Side-chain changes in a nanobody against a tail assembly chaperone

The target was a tail assembly chaperone from Enterobacterales.

Target sequence: MATKFTLNPKPTFKLSVSIPRPGEDDGVVTLIVRHKTRKQLKDMEDNLKRAAELVDGSADQVDAPLNYLAEIIESWNIDSEYNRDNLALLLENYPRAFDSIVSAYTKELYAVREKNS

Starting nanobody, numbered sequentially along the chain: QVQLVESGGGVVQPGRSLRLSCAASGFTSIFDSMGWYRQAPGKQRELVASIWAFNDDTYYADSVKGRFTISRDNSKNTMYLQMNSLKPEDTAVYYCAKVEFRGGGRFGAVWGQGTQVTVSS

This is the structural model for those sequences.
């Protein structure tokens, strides 16, 4: 049953993400993600840009990409506890996971839908 | 290993132009960023211009706005800096840098060796 339309969106929503895996078919992960306004997302992207601009060879001192995802993700359906350490492990073990999650999030946040002709 | 190779530096008279190139290899992420930094003798290294892969958003230092243009050729994995209306104050070693996504949700940087740009009469 469709929920009532309101001026304020739900604080969270489900997001399905297809994550490439080495030597396997893509894995599908379900995330519960937080709604972000255009301004909030812009501020988050600006923080990433600023952090990238300050990197000077001290690579492991700047974990802004991890912080970006931590602002978005509330929980997941992976068979491990959702927490910062396991999020970092996901990104370590699956190099395309970051891009896959961000691409899926922005597509769903702006309600971009595949064209059905 | 990611490597960056700069080219196009030289000695020019004020008001002239140079085009720097930076050829890069490596993994592409939506948060890959490439940029040009410069360091004049006795000064701190400063960001001159950068470009995001995510949305092609660009940044320019105030001292070069309107004179310098950063661009990418994705087919060659090469970044360019077009430097017009050069001034003696632009004299510096110019470094290409790539800020890339690394595992664990961290940024890392790779730097080129630098190319000298000298603007003098």
């Amino acid at each position: 049953m469709a929920t009532k339309f309101t001026l304020n969106p739900k604080p969270t929503f489900k997001l399905s993400v297809s994550i490439p895996r080495p030597g396997e078919d893509d894995g599908v992960v379900t995330l519960i993600v937080r709604h972000k306004t255009r301004k909030q997302l812009k501020d988050m992207e600006d923080n990433l840009k600023r952090a990238a601009e300050l990197v000077d060879g001290s690579a492991d001192q700047v974990d802004a990409p991890l912080n970006y995802l931590a602002e978005i993700i509330e929980s997941w359906n992976i068979d491990s506890e959702y927490n910062r350490d396991n999020l970092a492990l996901l990104l370590e073990n699956y190099p395309r996971a970051f891009d896959s999650i961000v691409s899926a999030y922005t597509k769903e946040l702006y309600a971009v839908r595949e064209k059905n002709s | 290993q990611v490597q960056l190779v700069e080219s196009g530096g030289g000695v020019v008279q004020p008001g002239r132009s140079l085009r720097l190139s930076c050829a890069a290899s490596g993994f592409t992420s939506i948060f890959d960023s490439m940029g040009w930094y410069r360091q004049a003798p006795g000064k701190q290294r400063e960001l001159v211009a950068s470009i995001w892969a995510f949305n092609d958003d660009t940044y320019y230092a105030d001292s070069v706005k309107g004179r310098f243009t950063i661009s990418r050729d994705n087919s060659k994995n090469t970044m360019y800096l077009q430097m017009n209306s050069l001034k003696p104050e632009d004299t510096a070693v110019y470094y290409c840098a790539k800020v890339e996504f690394r595992g664990g949700g961290r940024f890392g940087a790779v730097w080129g060796q630098g190319t000298q740009v000298t603007v003098s009469s």

All structures and binding outcomes here were computed, and none rests on an affinity measurement.

The first round changed the binder's Gly105, in CDR3, to Tyr. The glycine had formed a hydrogen bond between its own backbone and that of target Leu66. The variant was expected to be a weaker binder, so the starting design remained the running best. It could not be placed reliably on the target, which left no contacts to explain the result.

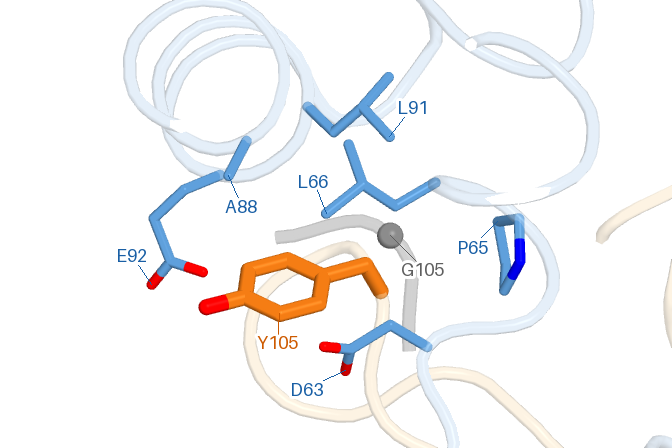
Gly105 to Tyr, with the old residue in gray, the new one in orange and target residues, including Leu66, Ala88 and Leu91, in blue. In every panel, a dashed line is a polar contact in that particular model; the text counts only contacts that most of the models share.

Round two changed Phe101 to Pro in CDR3, where the ring had rested against target Pro65 and Phe98. This design was expected to be a much stronger binder and became the running best. Proline touched the same residues, so the contacts alone did not explain the gain. Its restricted backbone may have steadied the loop, or a smaller side chain may have fitted more easily.

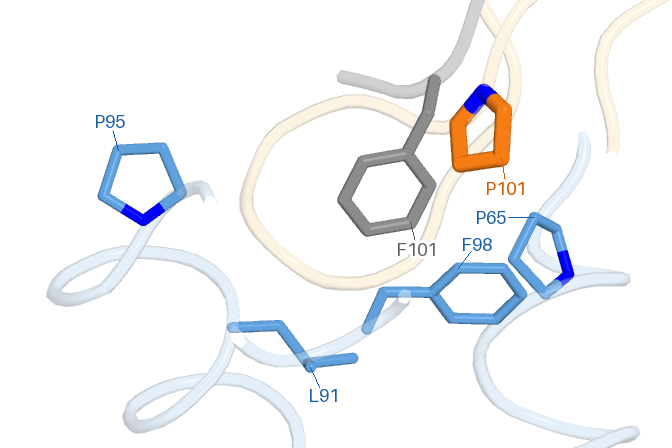
Phe101 to Pro, beside target Pro65 and Phe98.

Round three changed Phe107 to Tyr. This CDR3 residue had lain against target Leu48, Ala51, Ala52, Val55, Val62, Ala64 and Pro65, with a backbone hydrogen bond to Val62. A stronger binder was expected, and Tyr107 was carried forward. Tyrosine kept the hydrogen bond but gave up the packing against Val55, Val62 and Ala64, while binder Phe31 reached target Glu45. The added hydroxyl may have reseated the ring, though the source of the benefit was unclear.

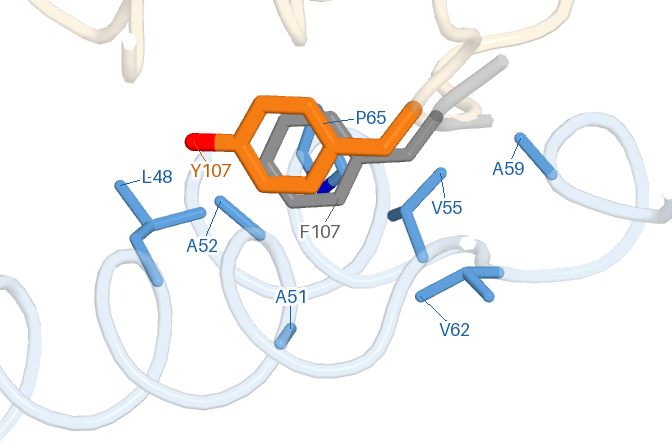
Phe107 to Tyr, among target Leu48, Ala51, Ala52, Val62 and Pro65.

Round four combined Phe31 to Ala in CDR1 with Pro101 to Leu in CDR3. Phe31 had touched target Glu45, Leu48, Tyr68, Phe98 and Val102, and Pro101 had touched target Pro65 and Phe98. The result was expected to be a stronger binder, and both changes entered the running best. Ala31 retained only Phe98, while Leu101 kept both of the proline's partners. Binder Ile30 gained packing against target Phe98 and Asp99, and binder Trp52 against target Glu45. Removing the large ring may have let its neighbors settle closer, but neither change could be credited separately.

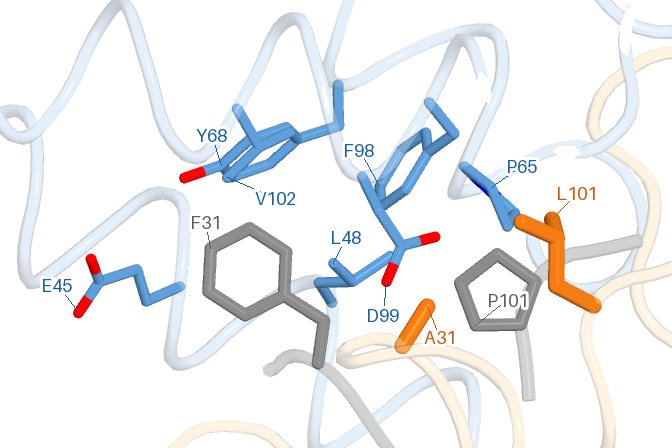
Phe31 to Ala and Pro101 to Leu, with target Leu48, Pro65, Phe98 and Val102.

In round five, Val99 to Asp altered a CDR3 residue that sat against target Ala52. The variant was expected to be a much weaker binder and was set aside. Aspartate touched target Ala52 and Leu54, but the nanobody moved, separating its Leu101 from target Pro65 and Phe98 and its Leu47 from target Glu53. A carboxylate is costly to remove from water, and this nonpolar spot probably offered little in return.

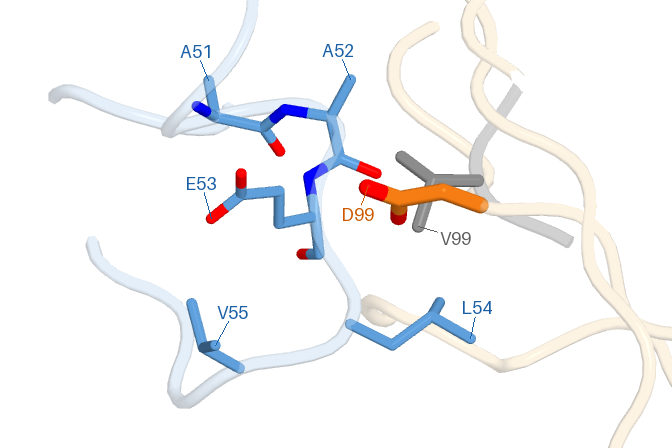
Val99 to Asp, near target Ala52, Glu53 and Leu54.

Round six paired Ala31 to Val with Tyr107 to Leu. The alanine had touched target Phe98, and the tyrosine had covered target Leu48, Ala51, Ala52 and Pro65. Predicted binding was about the same, and the running best stood. Val31 added target Leu48, while Leu107 met target Ala51, Ala59, Val62 and Pro65 and preserved the backbone bond to Val62. Both sites seemed to accept other nonpolar shapes, although one change could have offset the other.

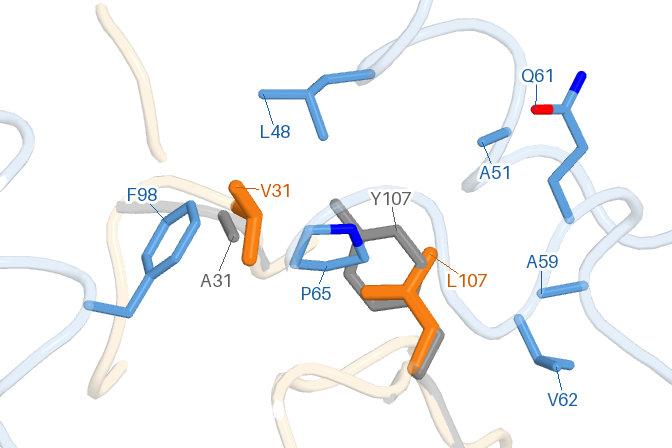
Ala31 to Val and Tyr107 to Leu, with target Leu48, Val62, Pro65 and Phe98.

Round seven changed Phe54 to Gly, removing a CDR2 ring that had contacted target Glu45 and Val102. The variant was expected to bind about as well as the running best and was not kept. Glycine made no lasting contact, and binder Ile30 and Trp52 lost touch with target Phe98 and Glu45, respectively. These contacts apparently contributed little overall.

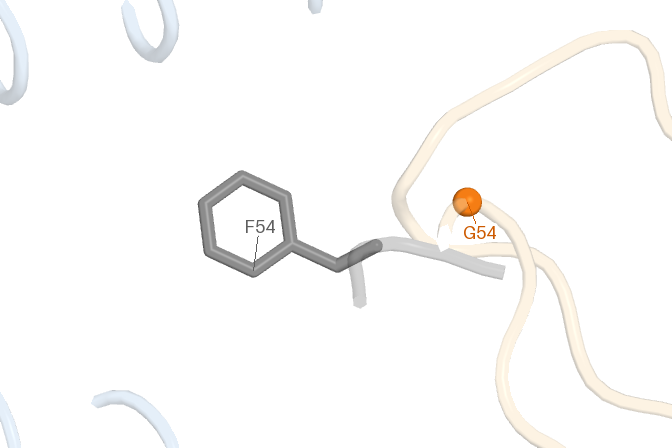
Phe54 to Gly, with the old binder laid onto the new pose and no target residue near enough to draw.

Round eight changed Ile30 to Val in CDR1. Isoleucine had leaned on target Phe98, Asp99 and Val102, with its backbone hydrogen bonded to Asp99. No real difference in binding was expected, and Ile30 stayed. The shorter valine retained only the Phe98 contact and the hydrogen bond, which suggested that the extra reach of isoleucine was dispensable.

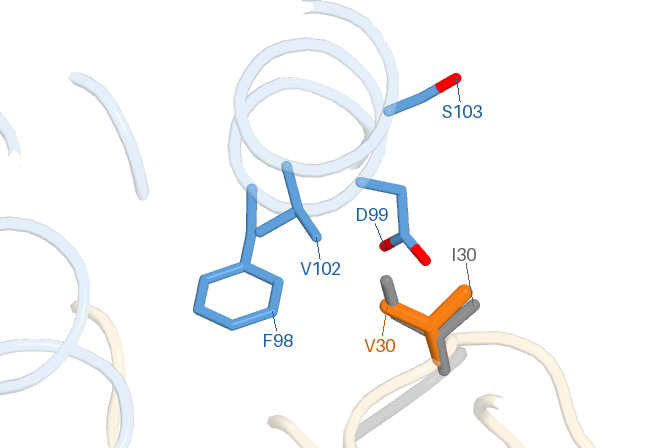
Ile30 to Val, beside target Phe98, Asp99 and Val102.

Round nine joined Ser33 to Phe in CDR1 with Gly105 to Asn in CDR3. The serine had grazed target Ala52, and the glycine had held its backbone bond to target Leu66. A much weaker binder was expected, and both changes were dropped. Phe33 lay against target Ala52 and Glu53, but Asn105 made only glancing contacts and lost the Leu66 bond. Binder Tyr107 also lost its bond to target Val62. Disrupted backbone pairing along CDR3 was a likely cause, though this round could not divide the blame.

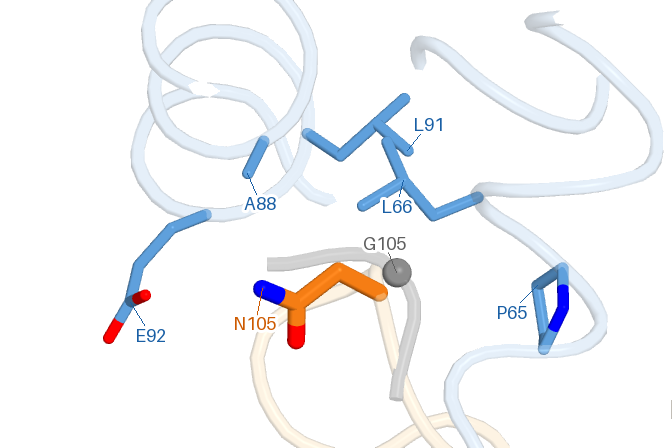
Gly105 to Asn, near target Leu66, Leu91 and Glu92.

Round ten changed Gly105 to Trp, again at the residue bonded to target Leu66. This variant was expected to be a weaker binder and was discarded. Tryptophan preserved the bond and spread across target Leu66, Ala88 and Leu91, while the backbone bond to target Glu92 passed from binder Gly104 to Gly103. Rearranging the loop around so large a ring may have cost more than the new packing returned.

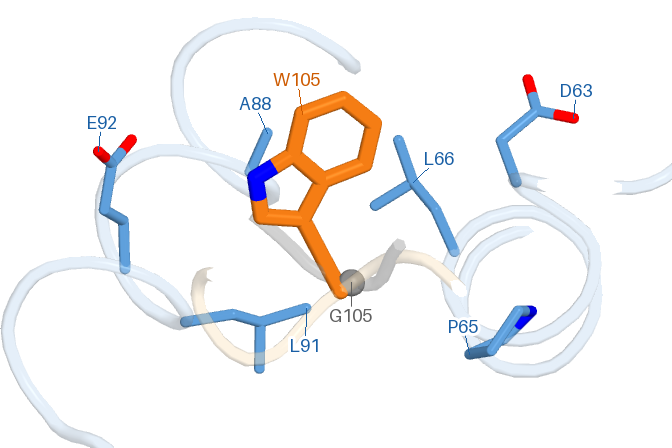
Gly105 to Trp, with target Leu66, Ala88, Leu91 and Glu92.

In round eleven, the same backbone partner of target Leu66 underwent the change Gly105 to Leu. The expectation was a much weaker binder, so glycine stayed. Leucine touched target Leu91, but the backbone bonds from binder positions 104, 105 and 107 to target Glu92, Leu66 and Val62 all disappeared. Glycine permits close approaches and unusual backbone angles, and the loop probably relied on one or both.

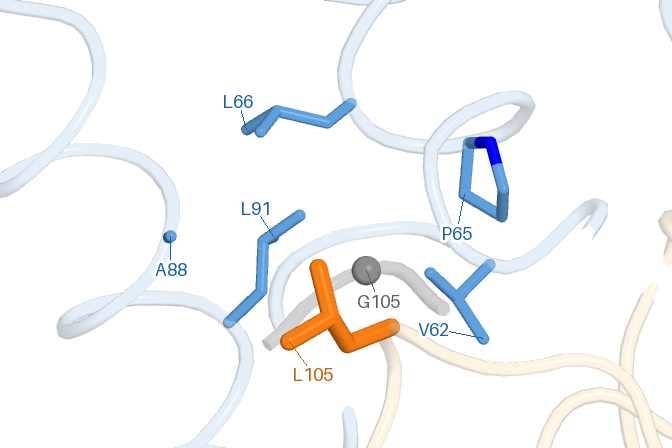
Gly105 to Leu, near target Val62, Leu66 and Leu91.

Round twelve changed Ser33 to Ala, where the serine had only brushed target Ala52. Expected binding was essentially unchanged, as was the running best. Alanine made the same faint contact, so the serine hydroxyl appeared to add little.

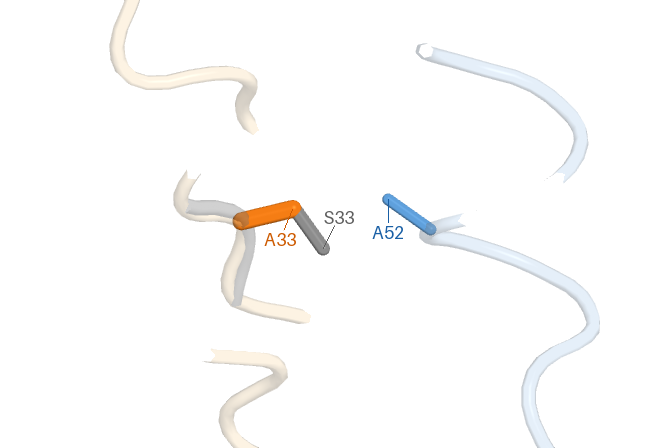
Ser33 to Ala, beside target Ala52.

Round thirteen combined Ser33 to Ala with Tyr107 to Phe. The serine had sat at the edge of target Ala52, and the tyrosine against target Leu48, Ala51, Ala52 and Pro65. The design was expected to be neither a stronger nor a weaker binder and was not adopted. Ala33 still skimmed Ala52, while Phe107 kept the tyrosine's contacts and added target Ala59 and Ala64. Neither hydroxyl seemed necessary.

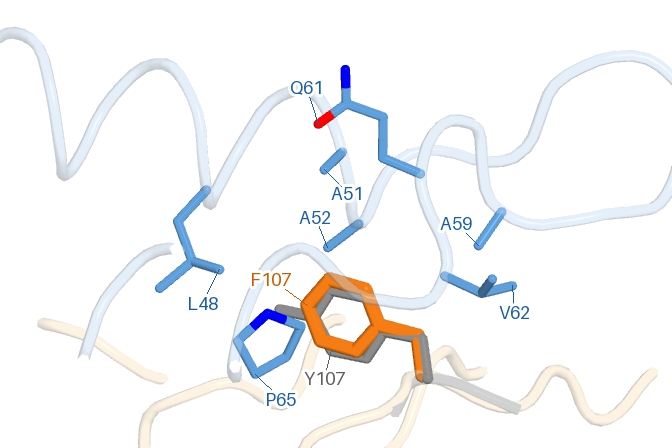
Tyr107 to Phe, among target Leu48, Ala51, Ala52, Ala59 and Pro65.

Round fourteen changed Asp57 to Arg in CDR2 and Leu101 to Arg in CDR3. The aspartate had formed a salt bridge with target Lys49, and the leucine had rested on target Pro65 and Phe98. The variant was expected to be a much weaker binder and was rejected. Arg57 paired with target Asp46 but lay against Lys49 and near Lys42, both positive like itself. Arg101 left the nonpolar patch for salt bridges with target Asp63 and Glu92. Binder Thr28 and Gly105 lost their backbone bonds to target Arg96 and Leu66. The new ion pairs probably could not repay the repulsion and lost contacts, though neither change was tested alone.

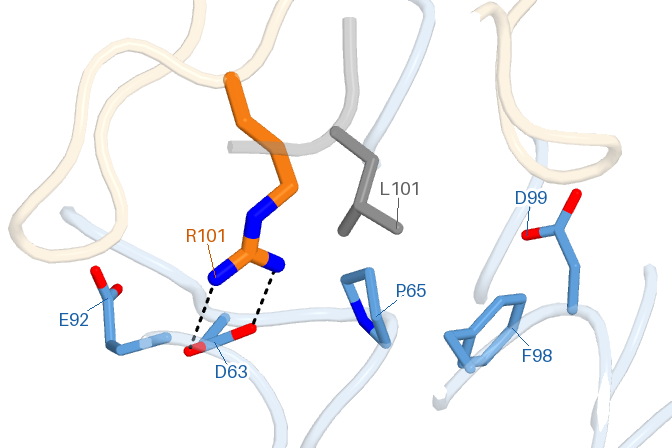
Leu101 to Arg, with target Asp63, Pro65, Glu92 and Phe98.

Round fifteen changed Tyr107 to Phe by itself, at the site lined by target Leu48, Ala51, Ala52 and Pro65. A comparable binder was expected, and tyrosine remained. Phenylalanine kept those contacts and the backbone bond, and added packing against target Ala59, Val62 and Ala64. Tyrosine's advantage in round three may therefore have depended on the residues then present at binder positions 31 and 101.

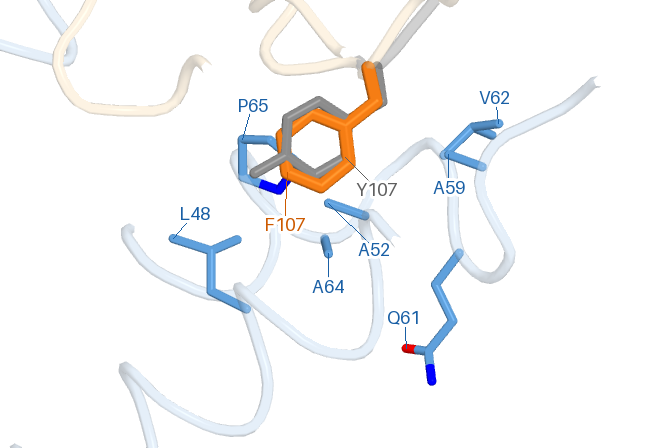
Tyr107 to Phe, beside target Leu48, Ala59, Val62 and Ala64.

Round sixteen changed Phe54 to Arg, replacing the ring that touched target Glu45 and Val102. Predicted binding stayed level, and the change was not kept. Arginine formed a salt bridge with Glu45 and a hydrogen bond to target Thr106, while binder Trp52 lost its Glu45 contact. Since glycine had fared similarly, position 54 seemed to have little influence.

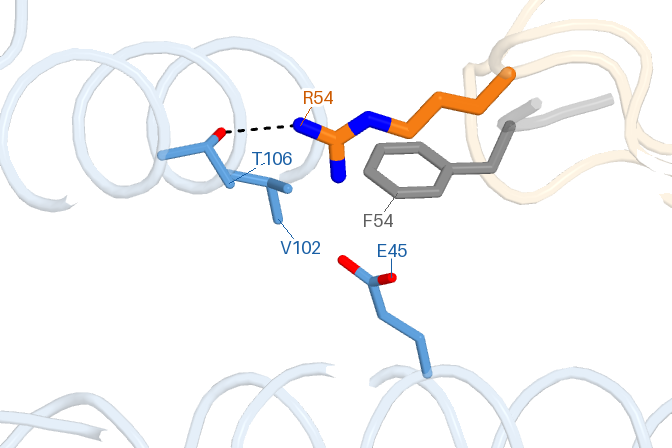
Phe54 to Arg, with target Glu45, Val102 and Thr106.

Round seventeen changed Thr58 to Gln in CDR2, where threonine had made slight contact with target Lys49. The variant was expected to bind much like the running best, which stayed in place. Glutamine found no consistent partner, probably because the position lay at the margin of the interface.

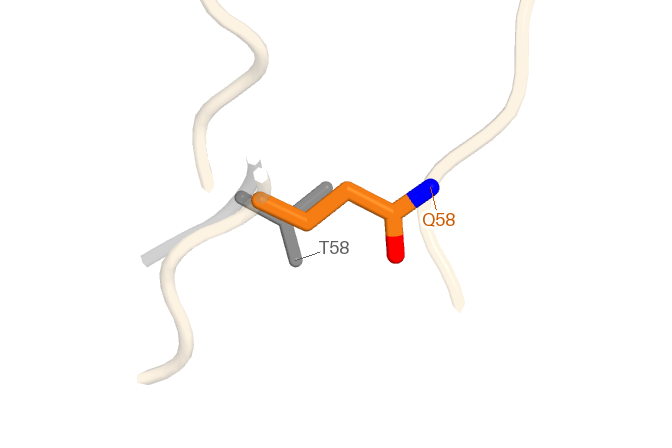
Thr58 to Gln, with no target residue near enough to draw.

Round eighteen changed Gly104 to Val in CDR3. The glycine backbone had been hydrogen bonded to target Glu92. A weaker binder was expected, and the change was dropped. Valine touched target Ala88, but the bond was lost and the nanobody sat differently, parting its Thr28, Leu47 and Leu101 from target Arg96, Glu53 and Phe98, respectively. A branched side chain probably hindered the loop shape that glycine allowed.

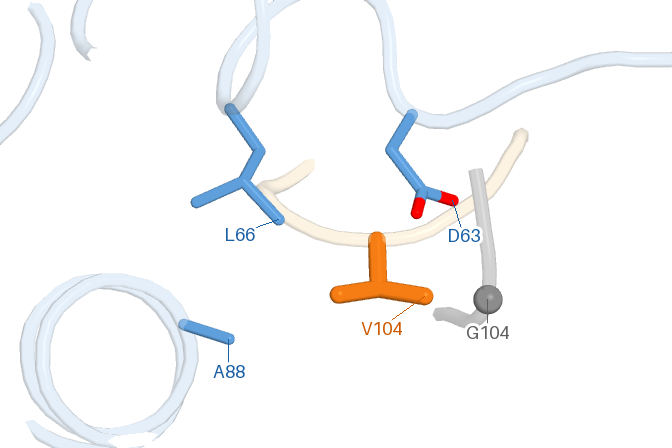
Gly104 to Val, with the old binder laid onto the new pose, near target Asp63, Leu66 and Ala88.

Round nineteen changed Gly105 to Asn alone, at the backbone link to target Leu66. It was expected to give a much weaker binder and was not kept. Asparagine touched target Leu91, but the Leu66 bond vanished, as did the bond from binder Gly104 to target Glu92. This change could thus have accounted for the loss in round nine, and it again suggested that the loop had little tolerance for a side chain here.

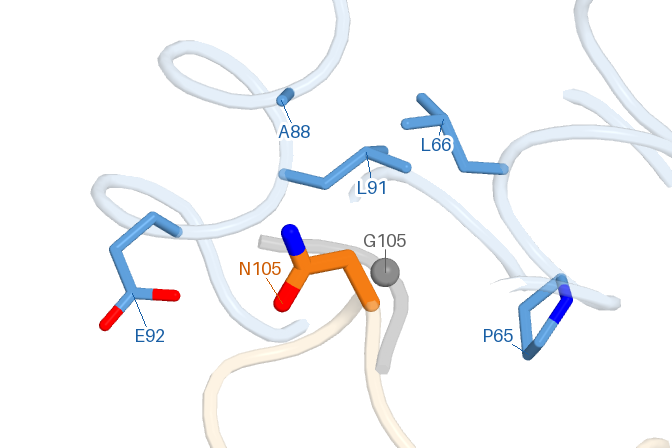
Gly105 to Asn, with target Pro65, Leu66, Ala88, Leu91 and Glu92.

The best design overall came from round four and was expected to be a much stronger binder than the start. It carried Phe31 to Ala, Phe101 to Leu and Phe107 to Tyr, and its interface was predicted with confidence.

Final sequence: QVQLVESGGGVVQPGRSLRLSCAASGFTSIADSMGWYRQAPGKQRELVASIWAFNDDTYYADSVKGRFTISRDNSKNTMYLQMNSLKPEDTAVYYCAKVELRGGGRYGAVWGQGTQVTVSS

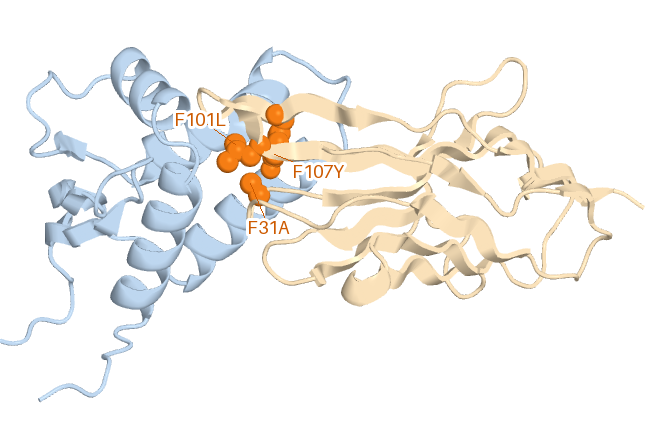
The whole final complex, with the target in pale blue, the binder in pale orange and the side chains that differ from the start as orange spheres.

Against this target, the predictions favored a CDR3 whose backbone hydrogen bonded to target Glu92, Leu66 and Val62 through binder positions 104, 105 and 107. Glycine did better than every replacement tried at 104 and 105. Around these bonds, they favored nonpolar packing on the target's helices: binder Val99 against Ala52, leucine or proline at 101 against Pro65 and Phe98, and tyrosine or phenylalanine at 107 against Leu48, Ala51, Ala52 and Pro65. Leucine also served at 107 when paired with Val31.

In CDR1, the favored arrangement put isoleucine or valine at 30 and a small nonpolar residue at 31 against target Phe98, although the smaller residue at 31 was never introduced alone. Binder Thr28 and Ser29 hydrogen bonded to target Arg96 and Asp99. In CDR2, Trp52 covered target Glu45, Leu48 and Lys49, and Asp57 paired with that lysine. Binder positions 54 and 58 were tolerant, and 33 accepted alanine. The predictions argued against side chains at 104 and 105, a negative charge at 99, and arginines at 57 and 101 together, even where such changes brought new contacts.